Q: The target is an archaeal Rieske domain-containing protein: MAFTKAIPTADVPEGGVASATVNDRLIAILNRGGTFYALDGVCPHEGGPLGEGTIEGDELVCPWHEGRFRLESGEASPDTDWVRDIPSFPVKVEGGCVWVDL
The starting nanobody, numbered sequentially along its chain, is: QVQLVESGGGLVQAGGSLRLSCAASGFTLSDYPNHWYRQAPGKEREWVAAITSGEGETHYADSVKGRFTISRDNAKNTVYLQMNSLKPEDTAVYYCNVVVFTDSGEVYFYWGQGTQVTVSA

Modelled complex:
């Protein structure tokens, strides 16, 4: 499809996670080491807001029941078998903003 | 036809209270997670509170914990946000959100049109 503006880069500081609404879909935007990633914004377990989660190593951790998803792919950790994989989305940085291809 | 309609917003002085309502039609709120989000001018939507399906766990953002209470009246198919000790920083449009997960793994987001809350100093 096409890239849509999601959130200013300043709103996702290093090591941070934020939520963006892109075409009425919630997207979690992550910054690790100056590289931005985009995953689906809700945890498949009970709808936990992944934009409120934390980065631990190479994983996004849901704030409610600690489901874990790889930053790059959205693949669920085998250690958290109550969650399934979530979609990941291509990103680019342009004009001081993160853009996402849904 | 799913519909979410927020109400109860308004202008209030700091320290005051408001109760927001979100009435749903076309589906049963208690089958799905329900959220309140808010959006201040020039900012992204910010998660505020949630109540899960069924009998419902409640969850709150740190910024509102102890001041806001989410609840659901299943007979009225309505979710509420009781907002106490309001601060100017709480000024935003408040949105009701329902997340629907299908058996096939699809995720649908339903949003109301929002209700404005303005807290004056």
């Amino acid at each position: 499809m096409a890239f849509t503006k999601a959130i200013p880069t300043a709103d996702v500081p290093e090591g941070g996670v934020a939520s963006a609404t892109v075409n009425d879909r919630l997207i979690a935007i992550l910054n690790r080491g100056g590289t931005f990633y985009a995953l689906d914004g809700v945890c498949p377990h009970e709808g936990g807001p992944l934009g409120e989660g934390t980065i631990e190593g190479d994983e996004l951790v849901c704030p409610w029941h600690e489901g874990r998803f790889r930053l790059e792919s959205g693949e669920a950790s085998p250690d958290t078998d109550w969650v399934r994989d979530i979609p990941s989305f291509p990103v680019k940085v342009e004009g001081g903003c993160v853009w996402v291809d849904l | 036809q799913v519909q979410l309609v927020e109400s109860g917003g308004g202008l209030v002085q700091a320290g005051g209270s408001l109760r927001l309502s979100c009435a749903a039609s076309g589906f049963t709120l208690s089958d799905y997670p329900n959220h309140w989000y808010r959006q201040a001018p020039g900012k992204e939507r910010e998660w505020v509170a949630a109540i899960t399906s069924g009998e419902g766990e409640t969850h709150y953002a740190d910024s509102v914990k102890g001041r806001f209470t989410i609840s659901r009246d299943n007979a009225k198919n309505t979710v509420y946000l009781q907002m106490n000790s309001l601060k100017p920083e709480d000024t935003a449009v408040y949105y009701c959100n329902v997340v629907v997960f299908t058996d096939s793994g699809e995720v649908y987001f339903y949003w109301g049109q929002g209700t404005q809350v303005t807290v004056s100093a």
Where do they meet?

A: The site includes the target's loop residues V42, P44, E46, G47, W64 and H65, and strand residues D24, R25 and L26. All structures and outcomes here are unverified computed predictions, not measurements.

Q: What does E106M do in the nanobody's CDR3, where the glutamate has no steady contact?

A: It is predicted to be neutral. Methionine finds no lasting partner either, so the starting design remains the running best.

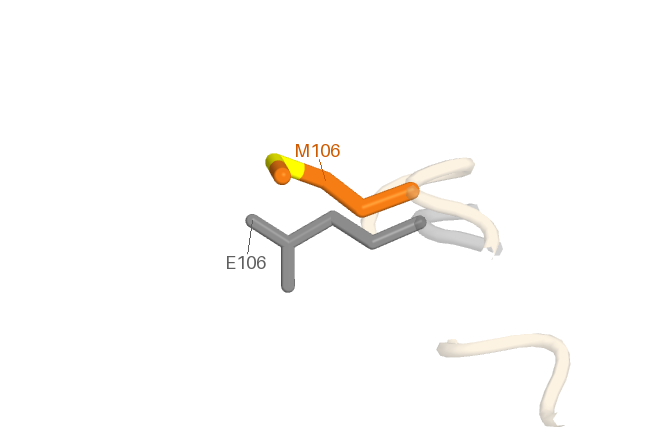
E106M, with no target residue near enough to draw; close-ups show old side chains gray, new ones orange and target residues blue. These views use one predicted model apiece and draw its polar contacts as dashes; the discussion ignores those that don't recur across predictions.

Q: What about S30R/V99P/E106M/F109S? In CDR3, V99 touches target V42, and F109 touches target R25, L26 and V42. E106 and CDR1's S30 have no steady partners.

A: Predicted affinity rises, making this the running best. P99 keeps target V42, which nanobody V107 now also meets. M106 reaches target R25, S109 only grazes target D24 and L26, and R30 stays free. Proline may stiffen CDR3 helpfully, but no single change can be credited.

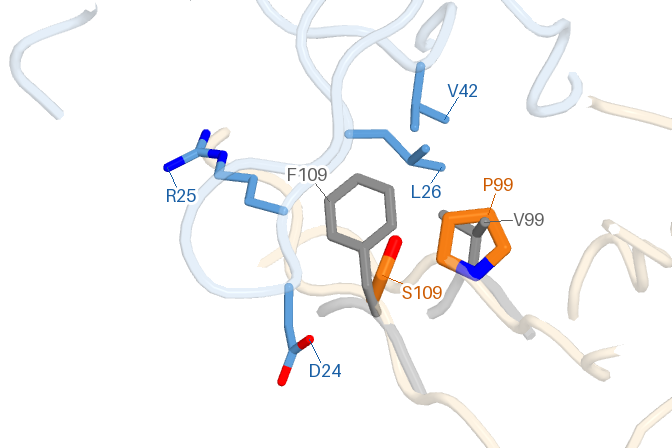
F109S and V99P beside target D24, R25, L26 and V42.

Q: CDR2's E57 hydrogen-bonds to target H65 but sits near the like-charged target E46. How does E57N fare?

A: The predicted effect is negative. Asparagine, shorter and uncharged, makes no steady contact. The lost hydrogen bond probably outweighs any relief from repulsion.

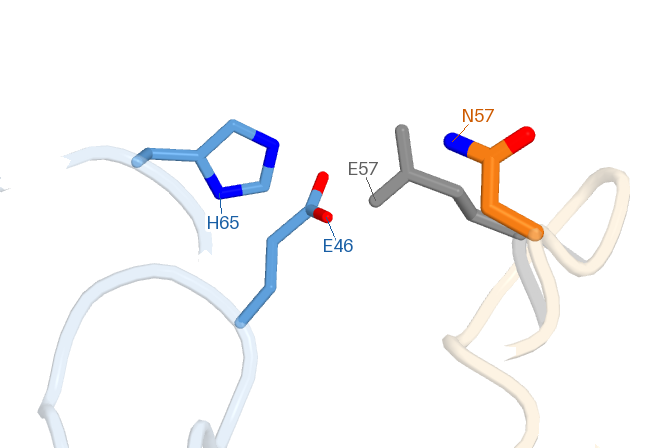
E57N beside target E46 and H65.

Q: In CDR1, P33 rests on target E46 and G47. What does P33Y do?

A: Predicted affinity holds about level, so proline stays. Tyrosine keeps both contacts and hydrogen-bonds to the backbone of target H45, while nanobody Y108 replaces M106 against target R25. The added bond brings no evident gain.

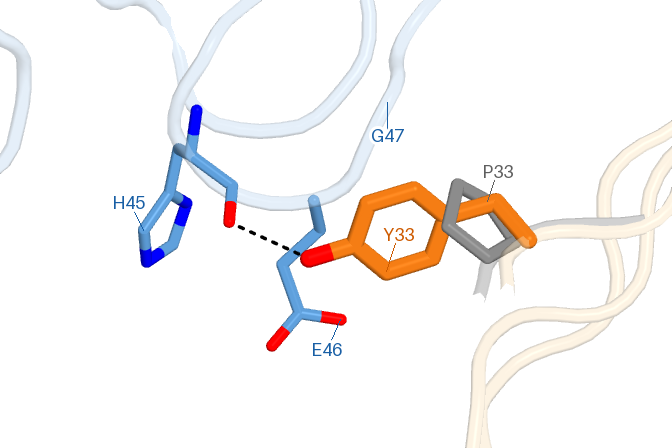
P33Y beside target H45, E46 and G47.

Q: And P33V/D103S, replacing that same proline and a CDR3 aspartate with no steady contact?

A: The pair is predicted to be beneficial and joins the running best. V33 lies against target W64 instead, S103 stays free, and M106 leaves target R25. Valine may suit the nonpolar tryptophan ring, though losing the aspartate could also matter.

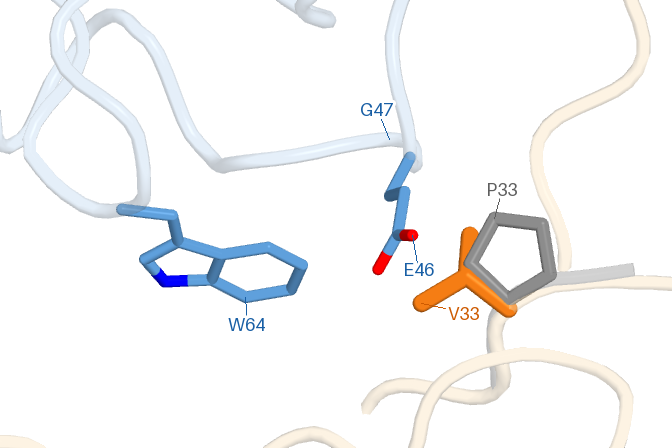
P33V beside target E46, G47 and W64.

Q: Take V33H/H35Q/H59L/P99F. Nanobody V33, H35 and H59 all touch target W64, H35 also hydrogen-bonds to target G47's backbone, and P99 meets target V42.

A: Predicted affinity falls sharply, and the candidate has no reliable placement. Disturbing several partners of target W64 while enlarging position 99 may be too much.

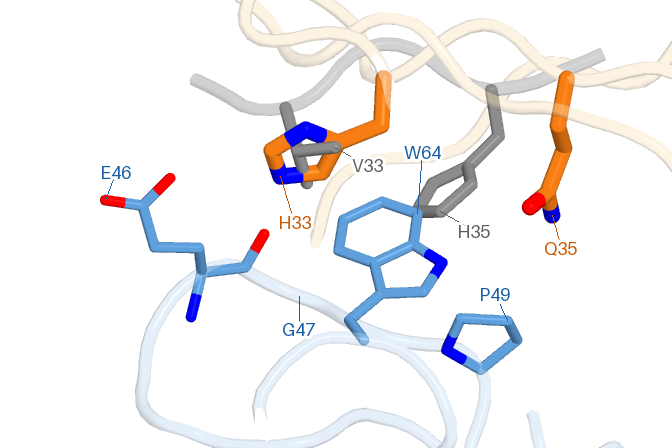
V33H and H35Q with target E46, G47, P49 and W64.

Q: What of E55D, at a CDR2 position without steady contact?

A: The predicted effect is negligible, and E55 stays. Aspartate keeps the charge and likewise engages nothing.

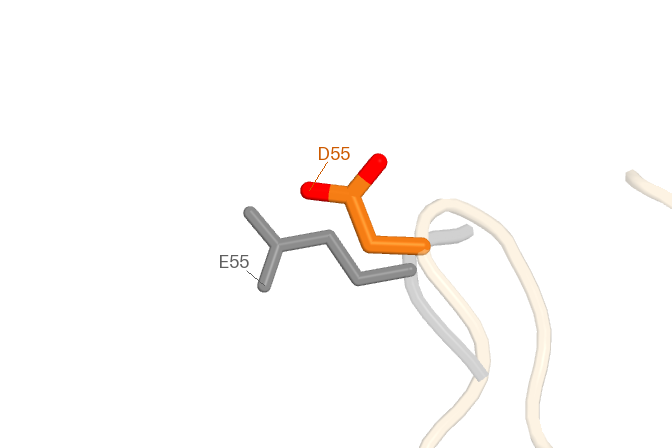
E55D, with no target residue near enough to draw.

Q: V33 and CDR2's T52 both lie against target W64. How does V33S/T52M compare?

A: It is predicted to be deleterious. Both keep that contact, M52 adds target E46 and H65, and nanobody S33 and S53 hydrogen-bond to target E46. These gains don't explain the decline; perhaps the ring prefers compact, branched neighbours.

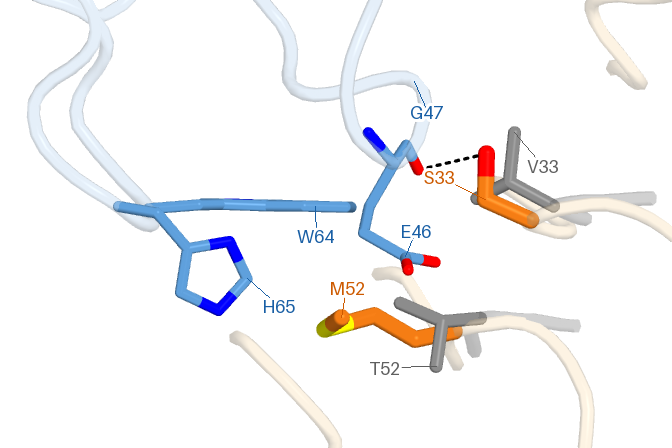
T52M and V33S beside target E46, G47, W64 and H65.

Q: Consider T52G/E57P/P99Y/F101Y. T52 touches target W64, E57 bonds to target H65, P99 touches target V42, and CDR3's F101 covers target V42 and P44.

A: The predicted effect is strongly negative, with no dependable binding arrangement. Proline cannot supply the glutamate's hydrogen bond and tyrosine may crowd position 99, but the causes cannot be separated.

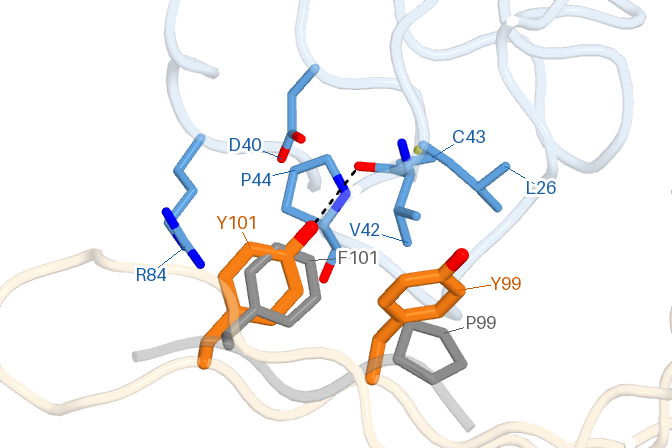
F101Y and P99Y with target L26, D40, V42, C43, P44 and R84.

Q: What does P99L do alone, given the proline's contact with target V42?

A: Predicted affinity falls steeply. Leucine touches target V42 and G47, but nanobody F101 loses target V42. Extra bulk or lost rigidity probably displaces that aromatic neighbour.

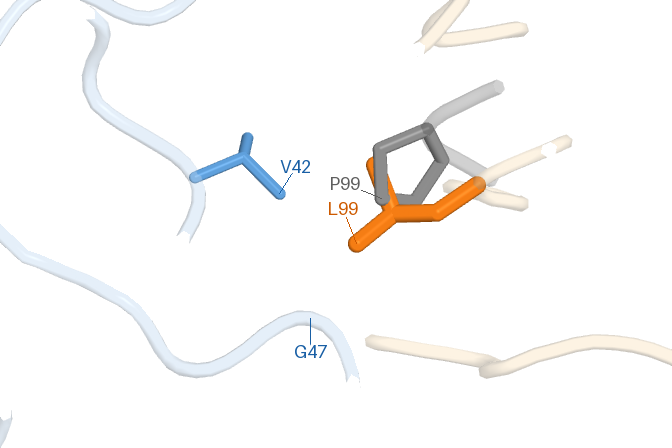
P99L beside target V42 and G47.

Q: How about V33G/H35N/F101Y/G105E? V33 and H35 touch target W64, H35 bonds to target G47, F101 covers target V42 and P44, and CDR3's G105 skims target D40 and P87.

A: This is predicted to be highly deleterious, leaving the binding position uncertain. Smaller side chains may uncover target W64, and glutamate could repel target D40, though neither effect is isolated.

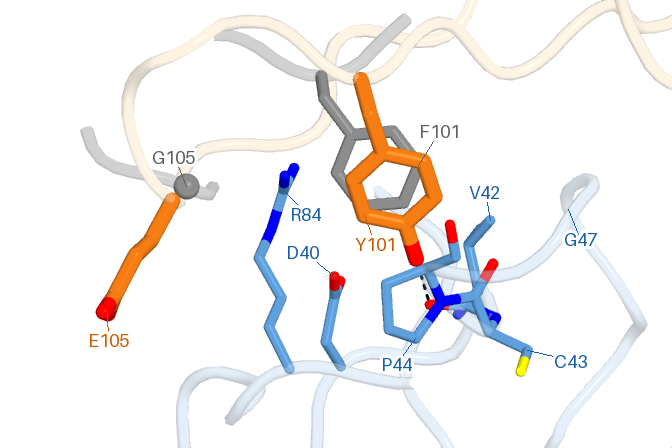
F101Y and G105E with target D40, V42, C43, P44, G47 and R84.

Q: And V33I/P99L, where the old residues meet target W64 and V42 respectively?

A: Again predicted affinity falls a long way. I33 touches target E46 instead, L99 meets target V42 and G47, and nanobody F101 again loses target V42. P99L alone has a similar effect, so isoleucine's share is unclear.

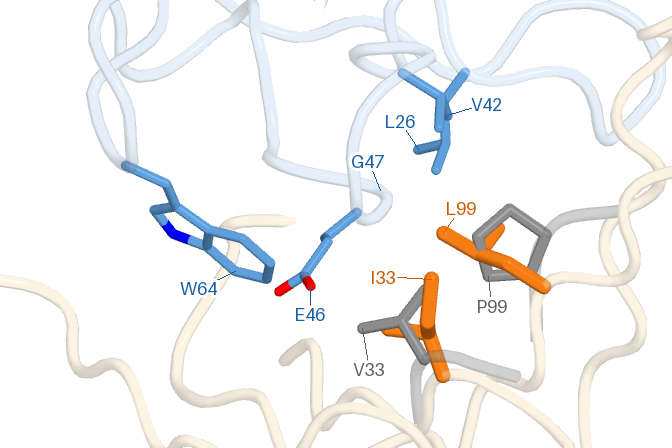
V33I and P99L beside target L26, V42, E46, G47 and W64.

Q: What happens with V33I/E57R/P99G/M106D? The old residues contact, in order, target W64, H65, V42 and, faintly, R25.

A: The predicted effect is severely negative, and no credible complex emerges. Arginine might seem suited to nearby target E46, but any benefit is hidden in this combination. Glycine may loosen CDR3.

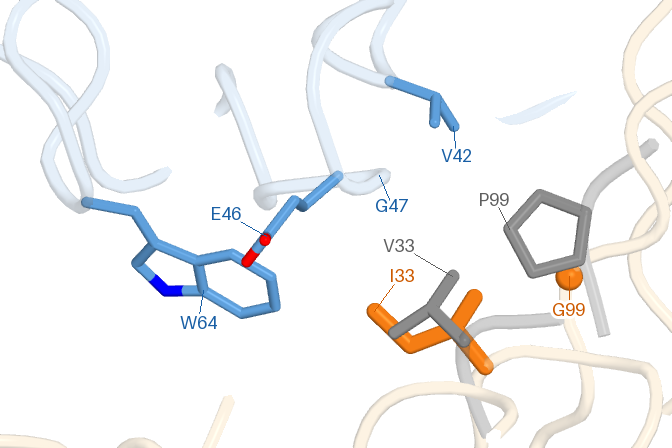
V33I and P99G with target V42, E46, G47 and W64.

Q: F101 sits on target V42 and P44. What does F101W do?

A: Predicted affinity rises, and tryptophan enters the running best. It keeps the same partners, and its broader ring probably covers this nonpolar patch more fully.

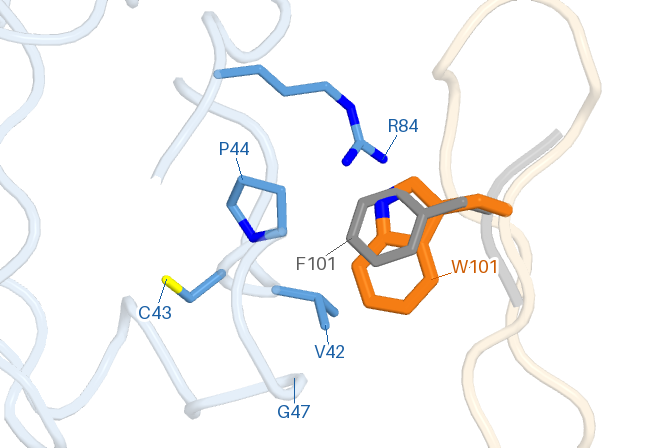
F101W beside target V42, C43, P44, G47 and R84.

Q: What about A50G/T52D/N97Y/G105E? CDR2's A50 and T52 touch target W64, CDR3's N97 grazes target L26, and G105 now has no steady contact.

A: The candidate is predicted to be strongly deleterious. Y97 gains packing on target L26 and V42, and E105 brushes target R84. However, G50 nearly loses target W64, D52 sits near the like-charged target E46, and the hydrogen bonds from nanobody E57 and V107 to target H65 and R25 vanish. Those costs plausibly dominate.

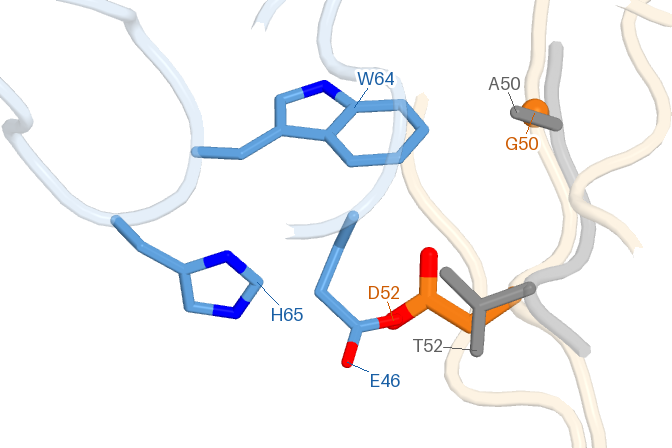
T52D and A50G beside target E46, W64 and H65.

Q: And H35Q/T52N/E57H/W101N? H35 and T52 touch target W64, H35 and E57 bond to target G47 and H65 respectively, and W101 covers target V42 and P44.

A: Predicted affinity falls greatly, with no trustworthy placement. Small, polar asparagine is unlikely to replace tryptophan's packing, though any of these changes could contribute.

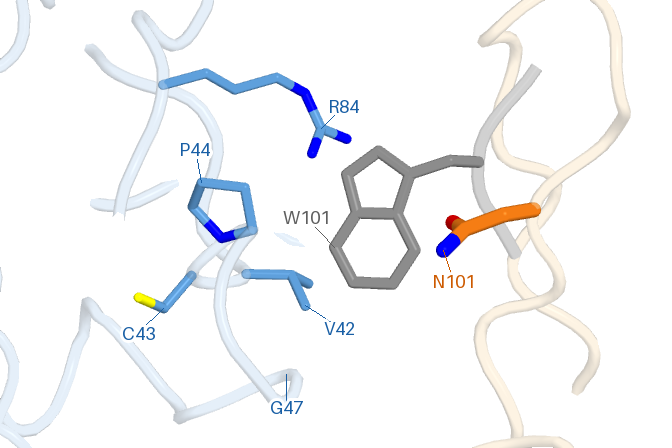
W101N, laid onto the earlier design's pose, with target V42, C43, P44, G47 and R84.

Q: Which design comes out best overall?

A: The one carrying S30R/P33V/V99P/F101W/D103S/E106M/F109S, whose predicted affinity is far above the start's and whose interface is modelled with confidence: QVQLVESGGGLVQAGGSLRLSCAASGFTLRDYVNHWYRQAPGKEREWVAAITSGEGETHYADSVKGRFTISRDNAKNTVYLQMNSLKPEDTAVYYCNVPVWTSSGMVYSYWGQGTQVTVSA

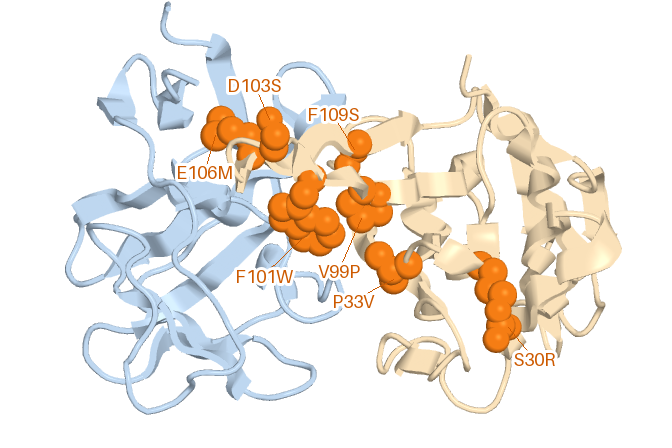
The final complex, with the target pale blue, the nanobody pale orange and side chains differing from the start as orange spheres.

Q: What does this target want from a binder?

A: The predictions favor surrounding target W64 with compact side chains at nanobody positions 33, 50 and 52, alongside H35, W47 and H59. They favor keeping the hydrogen bonds from nanobody H35 to target G47 and from E57 to target H65, despite the nearby negative charge.

Over target V42 and P44, they favor a broad aromatic at 101, with proline at 99. In the final model, nanobody V107 and W111 also make backbone hydrogen bonds with target R25 and D24, Y37 meets target L26, and M106 rests on target P87 and F89.

The clearest changes to avoid are leucine at 99 and asparagine at 57. Other bulky residues or glycine at 99, an acid at 52, and reduced packing around target W64 also look unfavorable, though only in combinations. Extra contacts alone do not ensure higher predicted affinity.